A nanobody against the RNA 2',3'-cyclic phosphodiesterase of Kyrpidia

The starting design was a nanobody that lay against the phosphodiesterase mainly through CDR3, with help from its other loops and framework.

Target: MGRYFWGIGVPEEIGLRMEEWIADRGGQIPVKRWYRSVQFHVTLLFFGDLIDANLEEAHRAAEEAAEATASFVLTSDGVGAFSRSRVVWLGLKASPPLFALRRRLWEVAVSLNAADNDRPTYRPHITLGRLSRPWDPTQVDPENLRLLKGLQFPVDRFHLYESRLSPAGPEYRIVRSFMFLGEKTEG

Starting nanobody: EVQLVESGGGLVQAGGFLRLSCELRGSTFSNYIDAWFRQAPGKEREFVAGMTSSGSTWEFVKGRFTISRDNAKSTVYLQMSSLKPEDTAIYFCARADSGDISGPPYDIDYWGRGTQVTVSS

Residues are numbered sequentially along each chain, not by an antibody scheme. All structures here were computed, and the effect of each change was inferred from prediction rather than measured.

In CDR3, the binder's P104 rested on target F5 and T43, and its P105 on target F46. Its D107 and D109 formed salt bridges with target R33 and R130, respectively. Alongside, the binder's I33, F37, R45, F47 and W111 covered the target's L165–P167 stretch. Each design was made from the best so far, the incumbent, and compared with it.

1. When S98G, P105D and D109M went into CDR3, predicted affinity rose sharply. Binder position 105 left target F46, and its new aspartate hydrogen-bonded to target T127 and made a backbone hydrogen bond with R130. M109 traded the R130 salt bridge for contact with target K32, whose long aliphatic stem suits methionine, while G98 only grazed the surface. The binder's D97 and P104 also gained backbone hydrogen bonds, to target R130 and Y172. No single change could be credited, and all three were carried forward.

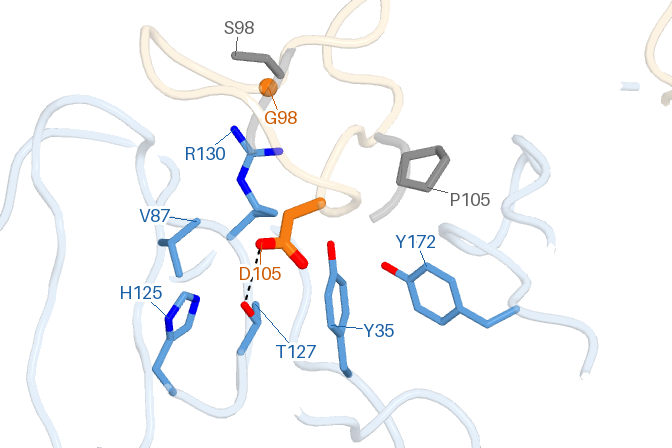
P105D and S98G near target T127, R130 and Y172, with the old binder laid onto the new pose, old side chains gray, new ones orange and target residues blue. Only one of the repeated predictions is pictured each time, with dashes for its possible hydrogen bonds; a bond that most other predictions lack is treated as absent in the text.

2. Predicted binding by the D107Y variant trailed that of the incumbent. The tyrosine spread across target K32, R33, R130 and G169 and hydrogen-bonded to R33, but the salt bridge was gone. Broader contact apparently did not repay the lost charge on this basic patch.

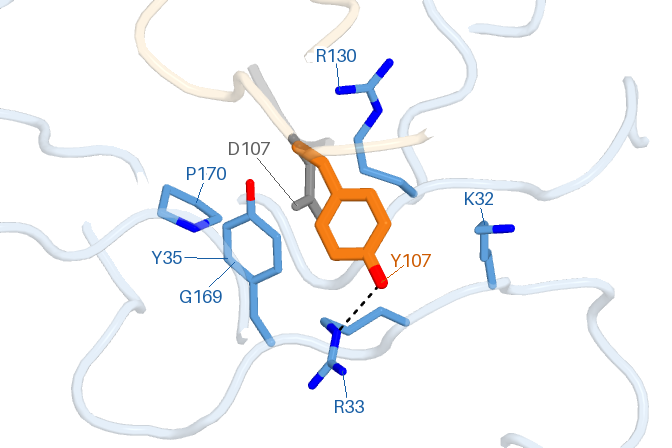
D107Y among target K32, R33, R130 and G169.

3. What I101D produced was essentially unaltered predicted binding. The CDR3 isoleucine had no steady partner, and the aspartate merely brushed target F82, S85 and R119. Hydrogen bonds appeared from the binder's P104 backbone to target S163 and from its D105 to target Y172, without evident benefit. The incumbent stayed.

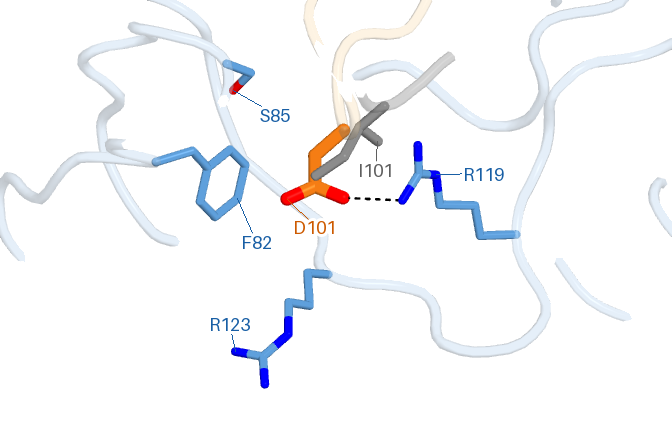
I101D near target F82, S85 and R119.

4. The short version for Y106G: likely much worse binding. The CDR3 tyrosine had lain against target R3 and F46, both good partners for an aromatic ring, whereas glycine only skimmed target L165 and P170. The binder's D97, D100 and D105 lost contacts too, suggesting that the ring also braced the loop.

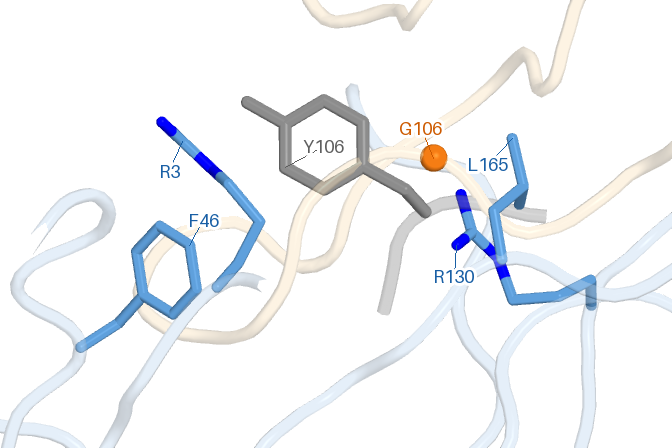
Y106G with target R3, F46, R130 and L165.

5. With I101G in the binder, predicted affinity rose, and this design became the incumbent. The glycine hardly reached target F46. The binder's P104 switched its backbone hydrogen bond from target Y172 to S163, D105 took up Y172, and I108 met target L165, while D100 lost a salt bridge to target R84. Since I101D had gained the same hydrogen bonds without improving, they were not the whole explanation. Glycine's backbone freedom may have let the loop settle.

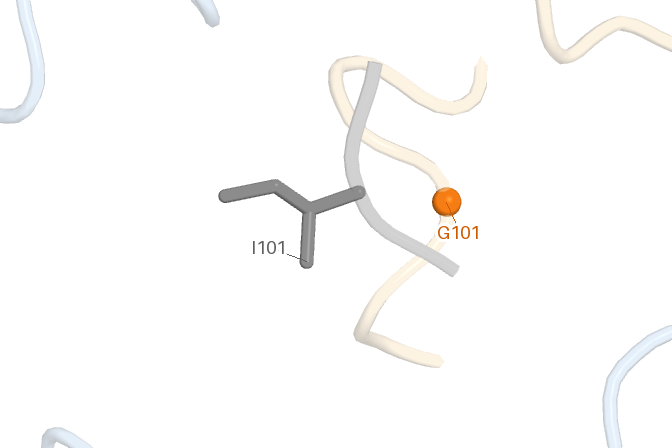
I101G, with the old binder laid onto the new pose and no target residue close enough to draw.

6. Modelled binding by the D107N variant fell far behind the incumbent's. The aspartate had held a salt bridge to target R33 and a hydrogen bond to Y35, and had touched R130 and P170. Asparagine kept only the R130 contact. Because the two side chains are nearly the same shape, this pointed strongly to the carboxylate as what the site needed.

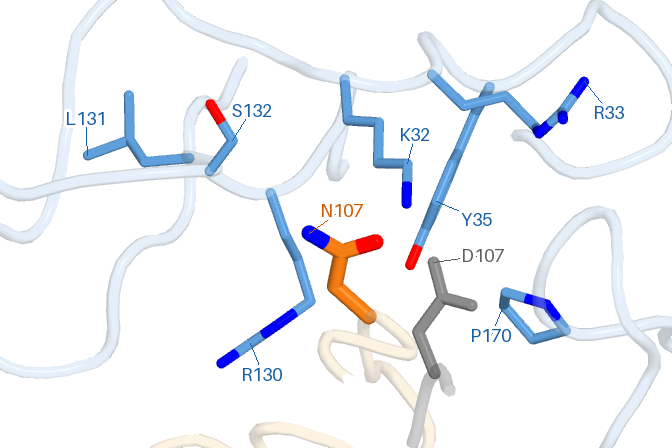
D107N near target R33, Y35, R130 and P170.

7. What I33F produced, in CDR1, was much weaker predicted binding. Phenylalanine touched target R3 and L165 just as isoleucine had, but the binder's framework F37 lost its contact with L165. The larger ring may have crowded this cluster, though the contacts hardly accounted for so large a drop.

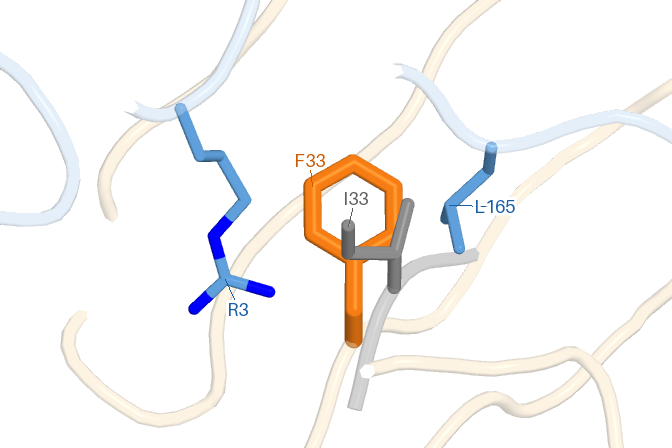
I33F beside target R3 and L165.

8. For G101Y, S102R and P104I together, the short version was likely much worse binding. Y101 found no steady partner, while R102 went from the slight contacts of serine to a salt bridge with target D118. I104 kept target F5 and F46 but lost the proline's contacts with T43 and S163. The pose shifted, and the binder's Y106 left target F46. Losing both a glycine and a proline probably reshaped CDR3.

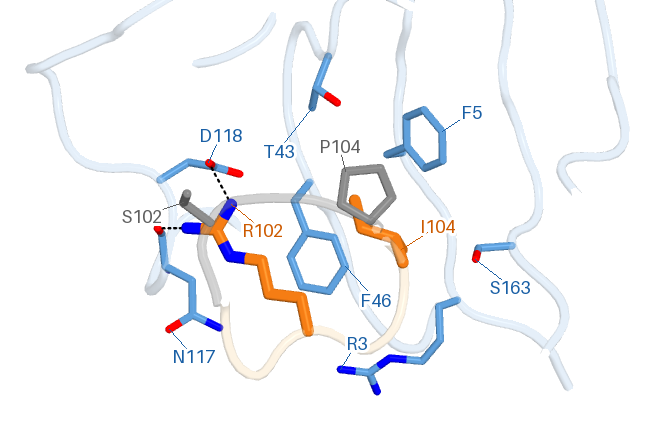
P104I and S102R among target R3, F5, T43, F46 and D118.

9. When S56P, D100S and D107E were introduced, predicted affinity fell steeply. In CDR2, P56 lost the serine's faint contact with target D49, and position 100 stayed peripheral. E107 kept the salt bridge to target R33 but not the contacts with Y35 and P170, and the binder's Y106 came off target F46. Glutamate may have been too long, although it was not tested alone.

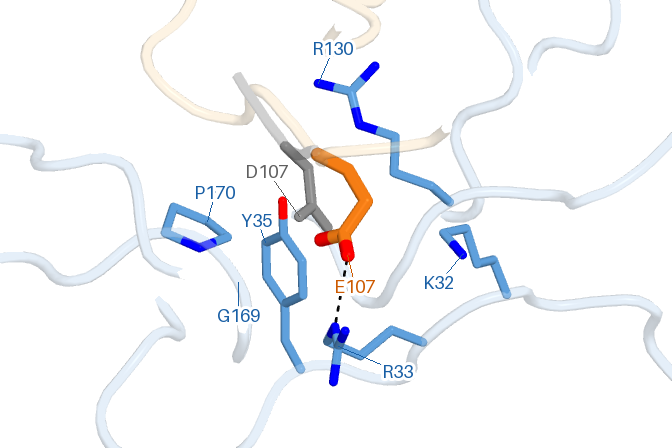
D107E near target K32, R33, Y35 and R130.

10. Computed binding by the T52F, D100E and G103L variant trailed that of the incumbent. All three positions had been marginal and now engaged: F52 with target R3 and F46, L103 with F46, and E100 with F82, S85 and, by a salt bridge, R123. Yet the binder's P104 and D105 lost their hydrogen bonds to target S163 and Y172. Gains at the edge seemed to come at the expense of the centre.

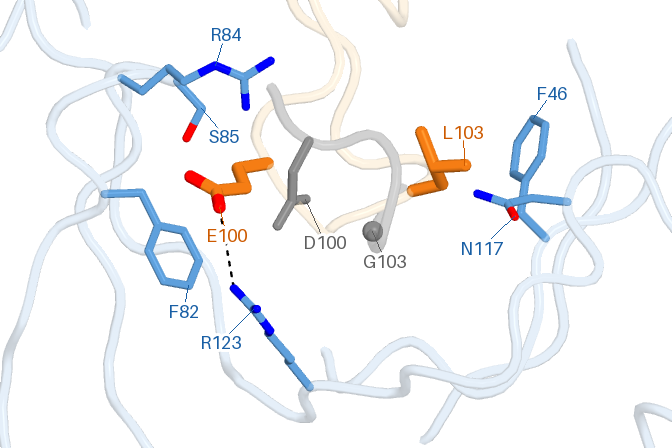
D100E and G103L near target F46, F82, S85 and R123, with the old binder laid onto the new pose.

11. What W58I, D105L and D107W produced was far weaker predicted binding, and the nanobody could not be placed reliably. Its W58 had covered target M1 and R3, while the two aspartates had bonded to target T127, Y172, R33 and Y35. Hydrophobic replacements could not supply those polar bonds, a plausible cause, but the new contacts could not be read.

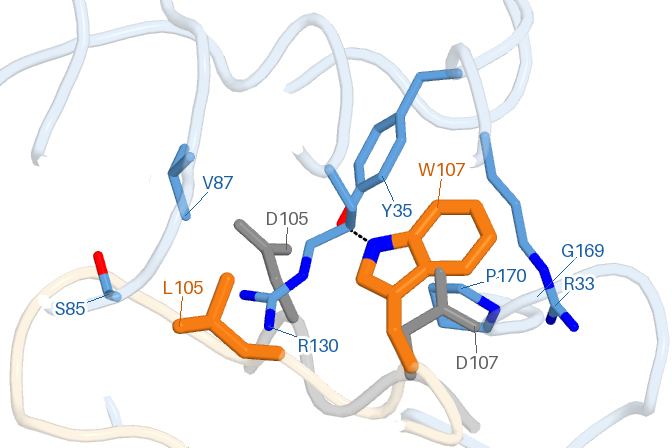
D107W and D105L near target R33, Y35 and R130.

12. The short version for F29S, G98Y and M109D: likely worse binding. In CDR1, S29 gave up the phenylalanine's contact with target S85, which Y98 only grazed. D109 formed a salt bridge with target K32 in place of the methionine's backbone bond to K32 and its fit against K32 and R130. The binder's D107 also lost its hydrogen bond to target Y35. The added charge evidently did not offset the combined losses.

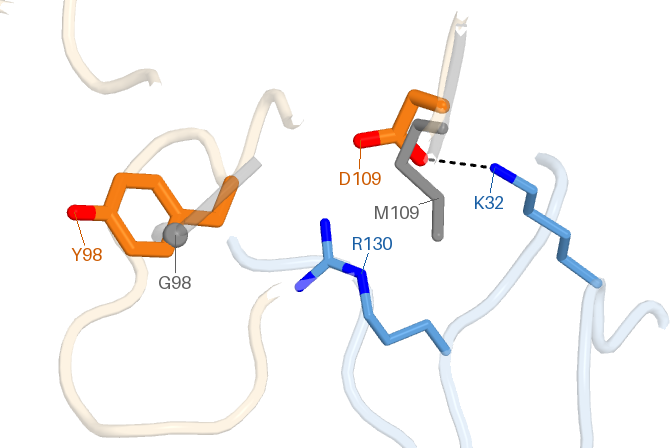
M109D and G98Y with target K32 and R130.

13. When I108L went into CDR3, predicted affinity dropped sharply. Leucine kept the isoleucine's contact with target L165 and added S166, so the contacts did not explain the result. The beta-branched isoleucine may have been better at holding the local backbone in shape.

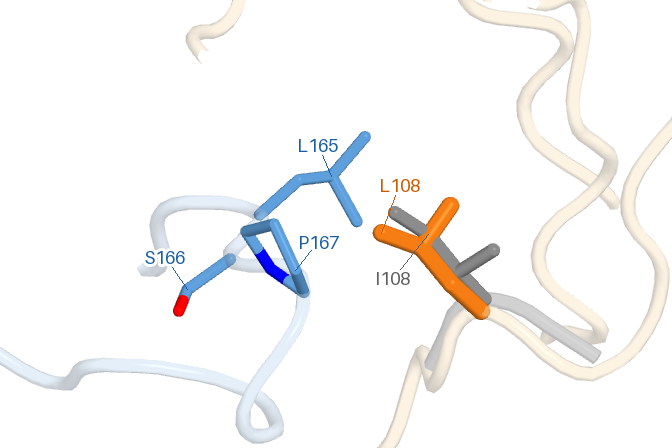
I108L beside target L165, S166 and P167.

14. Predicted binding by the T52Q, S56Y and D107G variant lagged far behind the incumbent's. Q52 stayed as peripheral as the threonine, and Y56 made firmer contact with target D49. G107, however, abandoned target R33, Y35 and P170, and the binder's D97 and D105 lost their backbone bonds to target R130. Given D107N, the missing carboxylate was the likeliest cause.

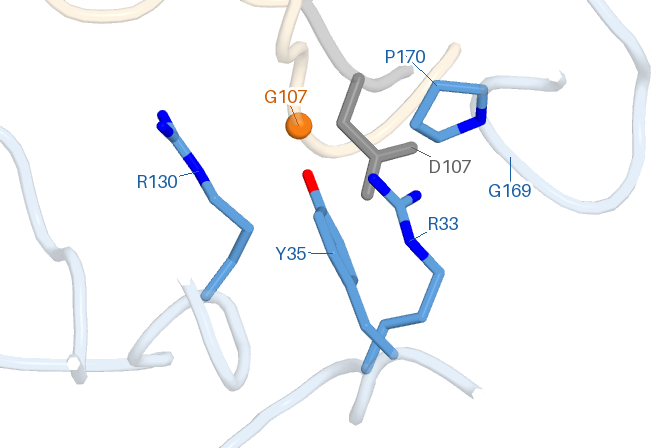
D107G near target R33, Y35, R130 and P170.

15. What T52Y, D107E and M109L produced was much weaker modelled binding. Y52 leaned more firmly on target R3, while L109 still touched target K32 but lost the backbone bond and the R130 contact. As in design 9, E107 kept the salt bridge to target R33 without reaching Y35, and the binder's Y106 left target F46. The repetition suggested that length mattered at 107 as well as charge.

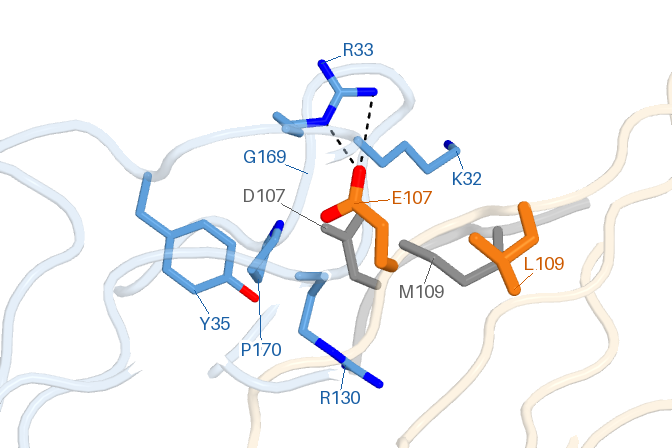
D107E and M109L near target K32, R33, Y35 and R130.

16. For I33Y, S102W and M109W, the short version was likely far worse binding, with no trustworthy pose. Large aromatics replaced the isoleucine against target R3 and L165, the serine near F46 and R119, and the methionine against K32 and R130. Crowding was plausible, particularly after I33F, but no one change could be blamed.

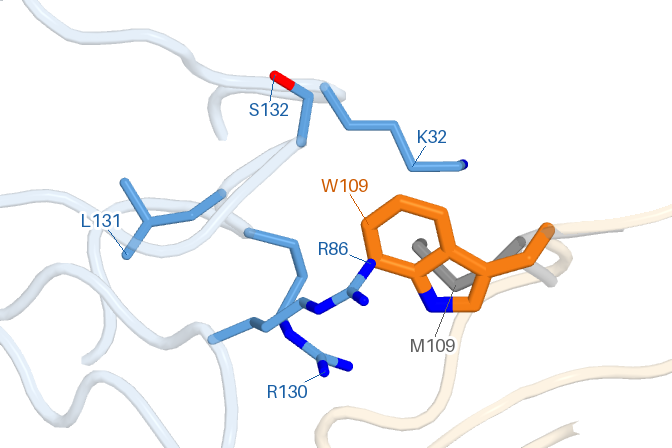
M109W near target K32, R86 and R130.

17. With D97V, Y106I and I108E in the binder, predicted affinity fell steeply, and the model found no dependable placement. D97 had made a backbone bond with target R130, Y106 had covered target R3 and F46, and I108 had rested on target L165. Removing the ring and putting a charge where a leucine had been the partner probably both hurt.

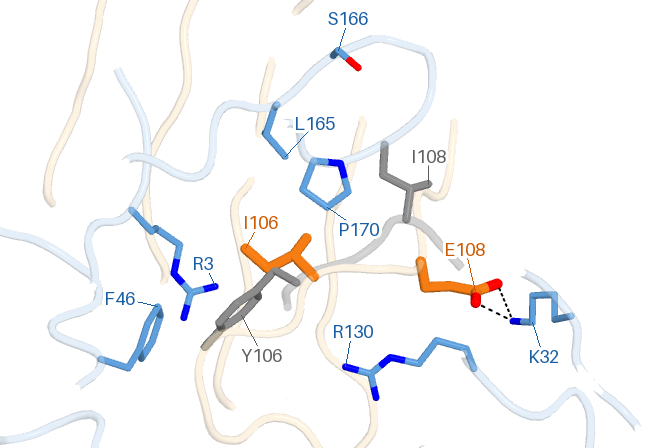
Y106I and I108E among target R3, F46, R130 and L165.

18. Predicted binding by the S56E, G103V and D107T variant fell well short of the incumbent's. E56 gained a salt bridge to target R3, and V103 brushed target T43 and H125 instead of F46. T107, like asparagine earlier, kept only target R130. The new charge pair in CDR2 apparently could not make up for losing the one with target R33.

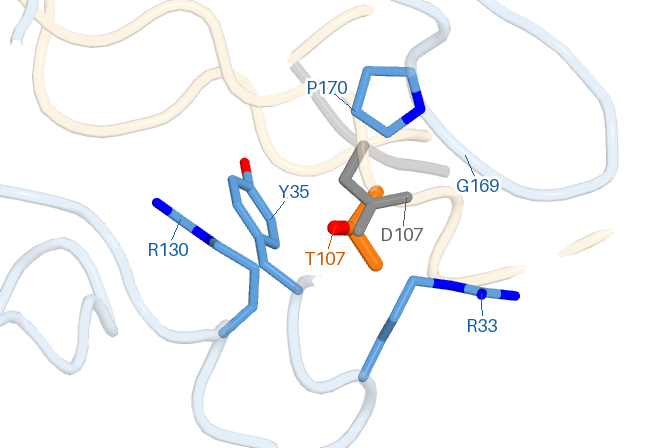
D107T near target R33, Y35, R130 and P170.

The best overall was design 5, carrying S98G, I101G, P105D and D109M. It was predicted to bind far better than the start, with an interface modelled at moderate confidence.

Final nanobody: EVQLVESGGGLVQAGGFLRLSCELRGSTFSNYIDAWFRQAPGKEREFVAGMTSSGSTWEFVKGRFTISRDNAKSTVYLQMSSLKPEDTAIYFCARADGGDGSGPDYDIMYWGRGTQVTVSS

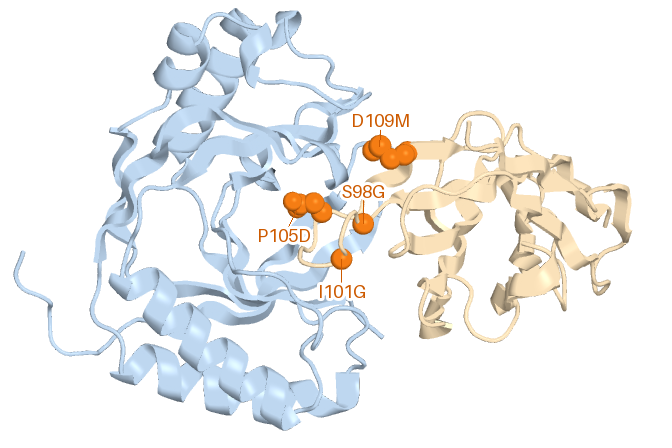
The whole final complex, target pale blue and binder pale orange, with side chains that differ from the start as orange spheres.

For this target, the predictions favored a CDR3 that matched the basic and aromatic residues of the strands. The clearest preference was aspartate at binder position 107, pairing with target R33 and Y35, since every design that replaced it fared worse. Tyrosine at 106 was favored against target R3 and F46, as were isoleucines at 33 and 108 against target L165, where even conservative changes were costly. Glycine was preferred at 101. Proline at 104 over target F5, T43 and F46, aspartate at 105 bonding to target T127 and Y172, and methionine at 109 along target K32 and R130 completed the core, though these were only ever changed in combination. The predictions argued against neutralizing or lengthening binder residue 107, removing the ring at 106, adding bulk at 33, and pursuing peripheral contacts or salt bridges at the expense of this core.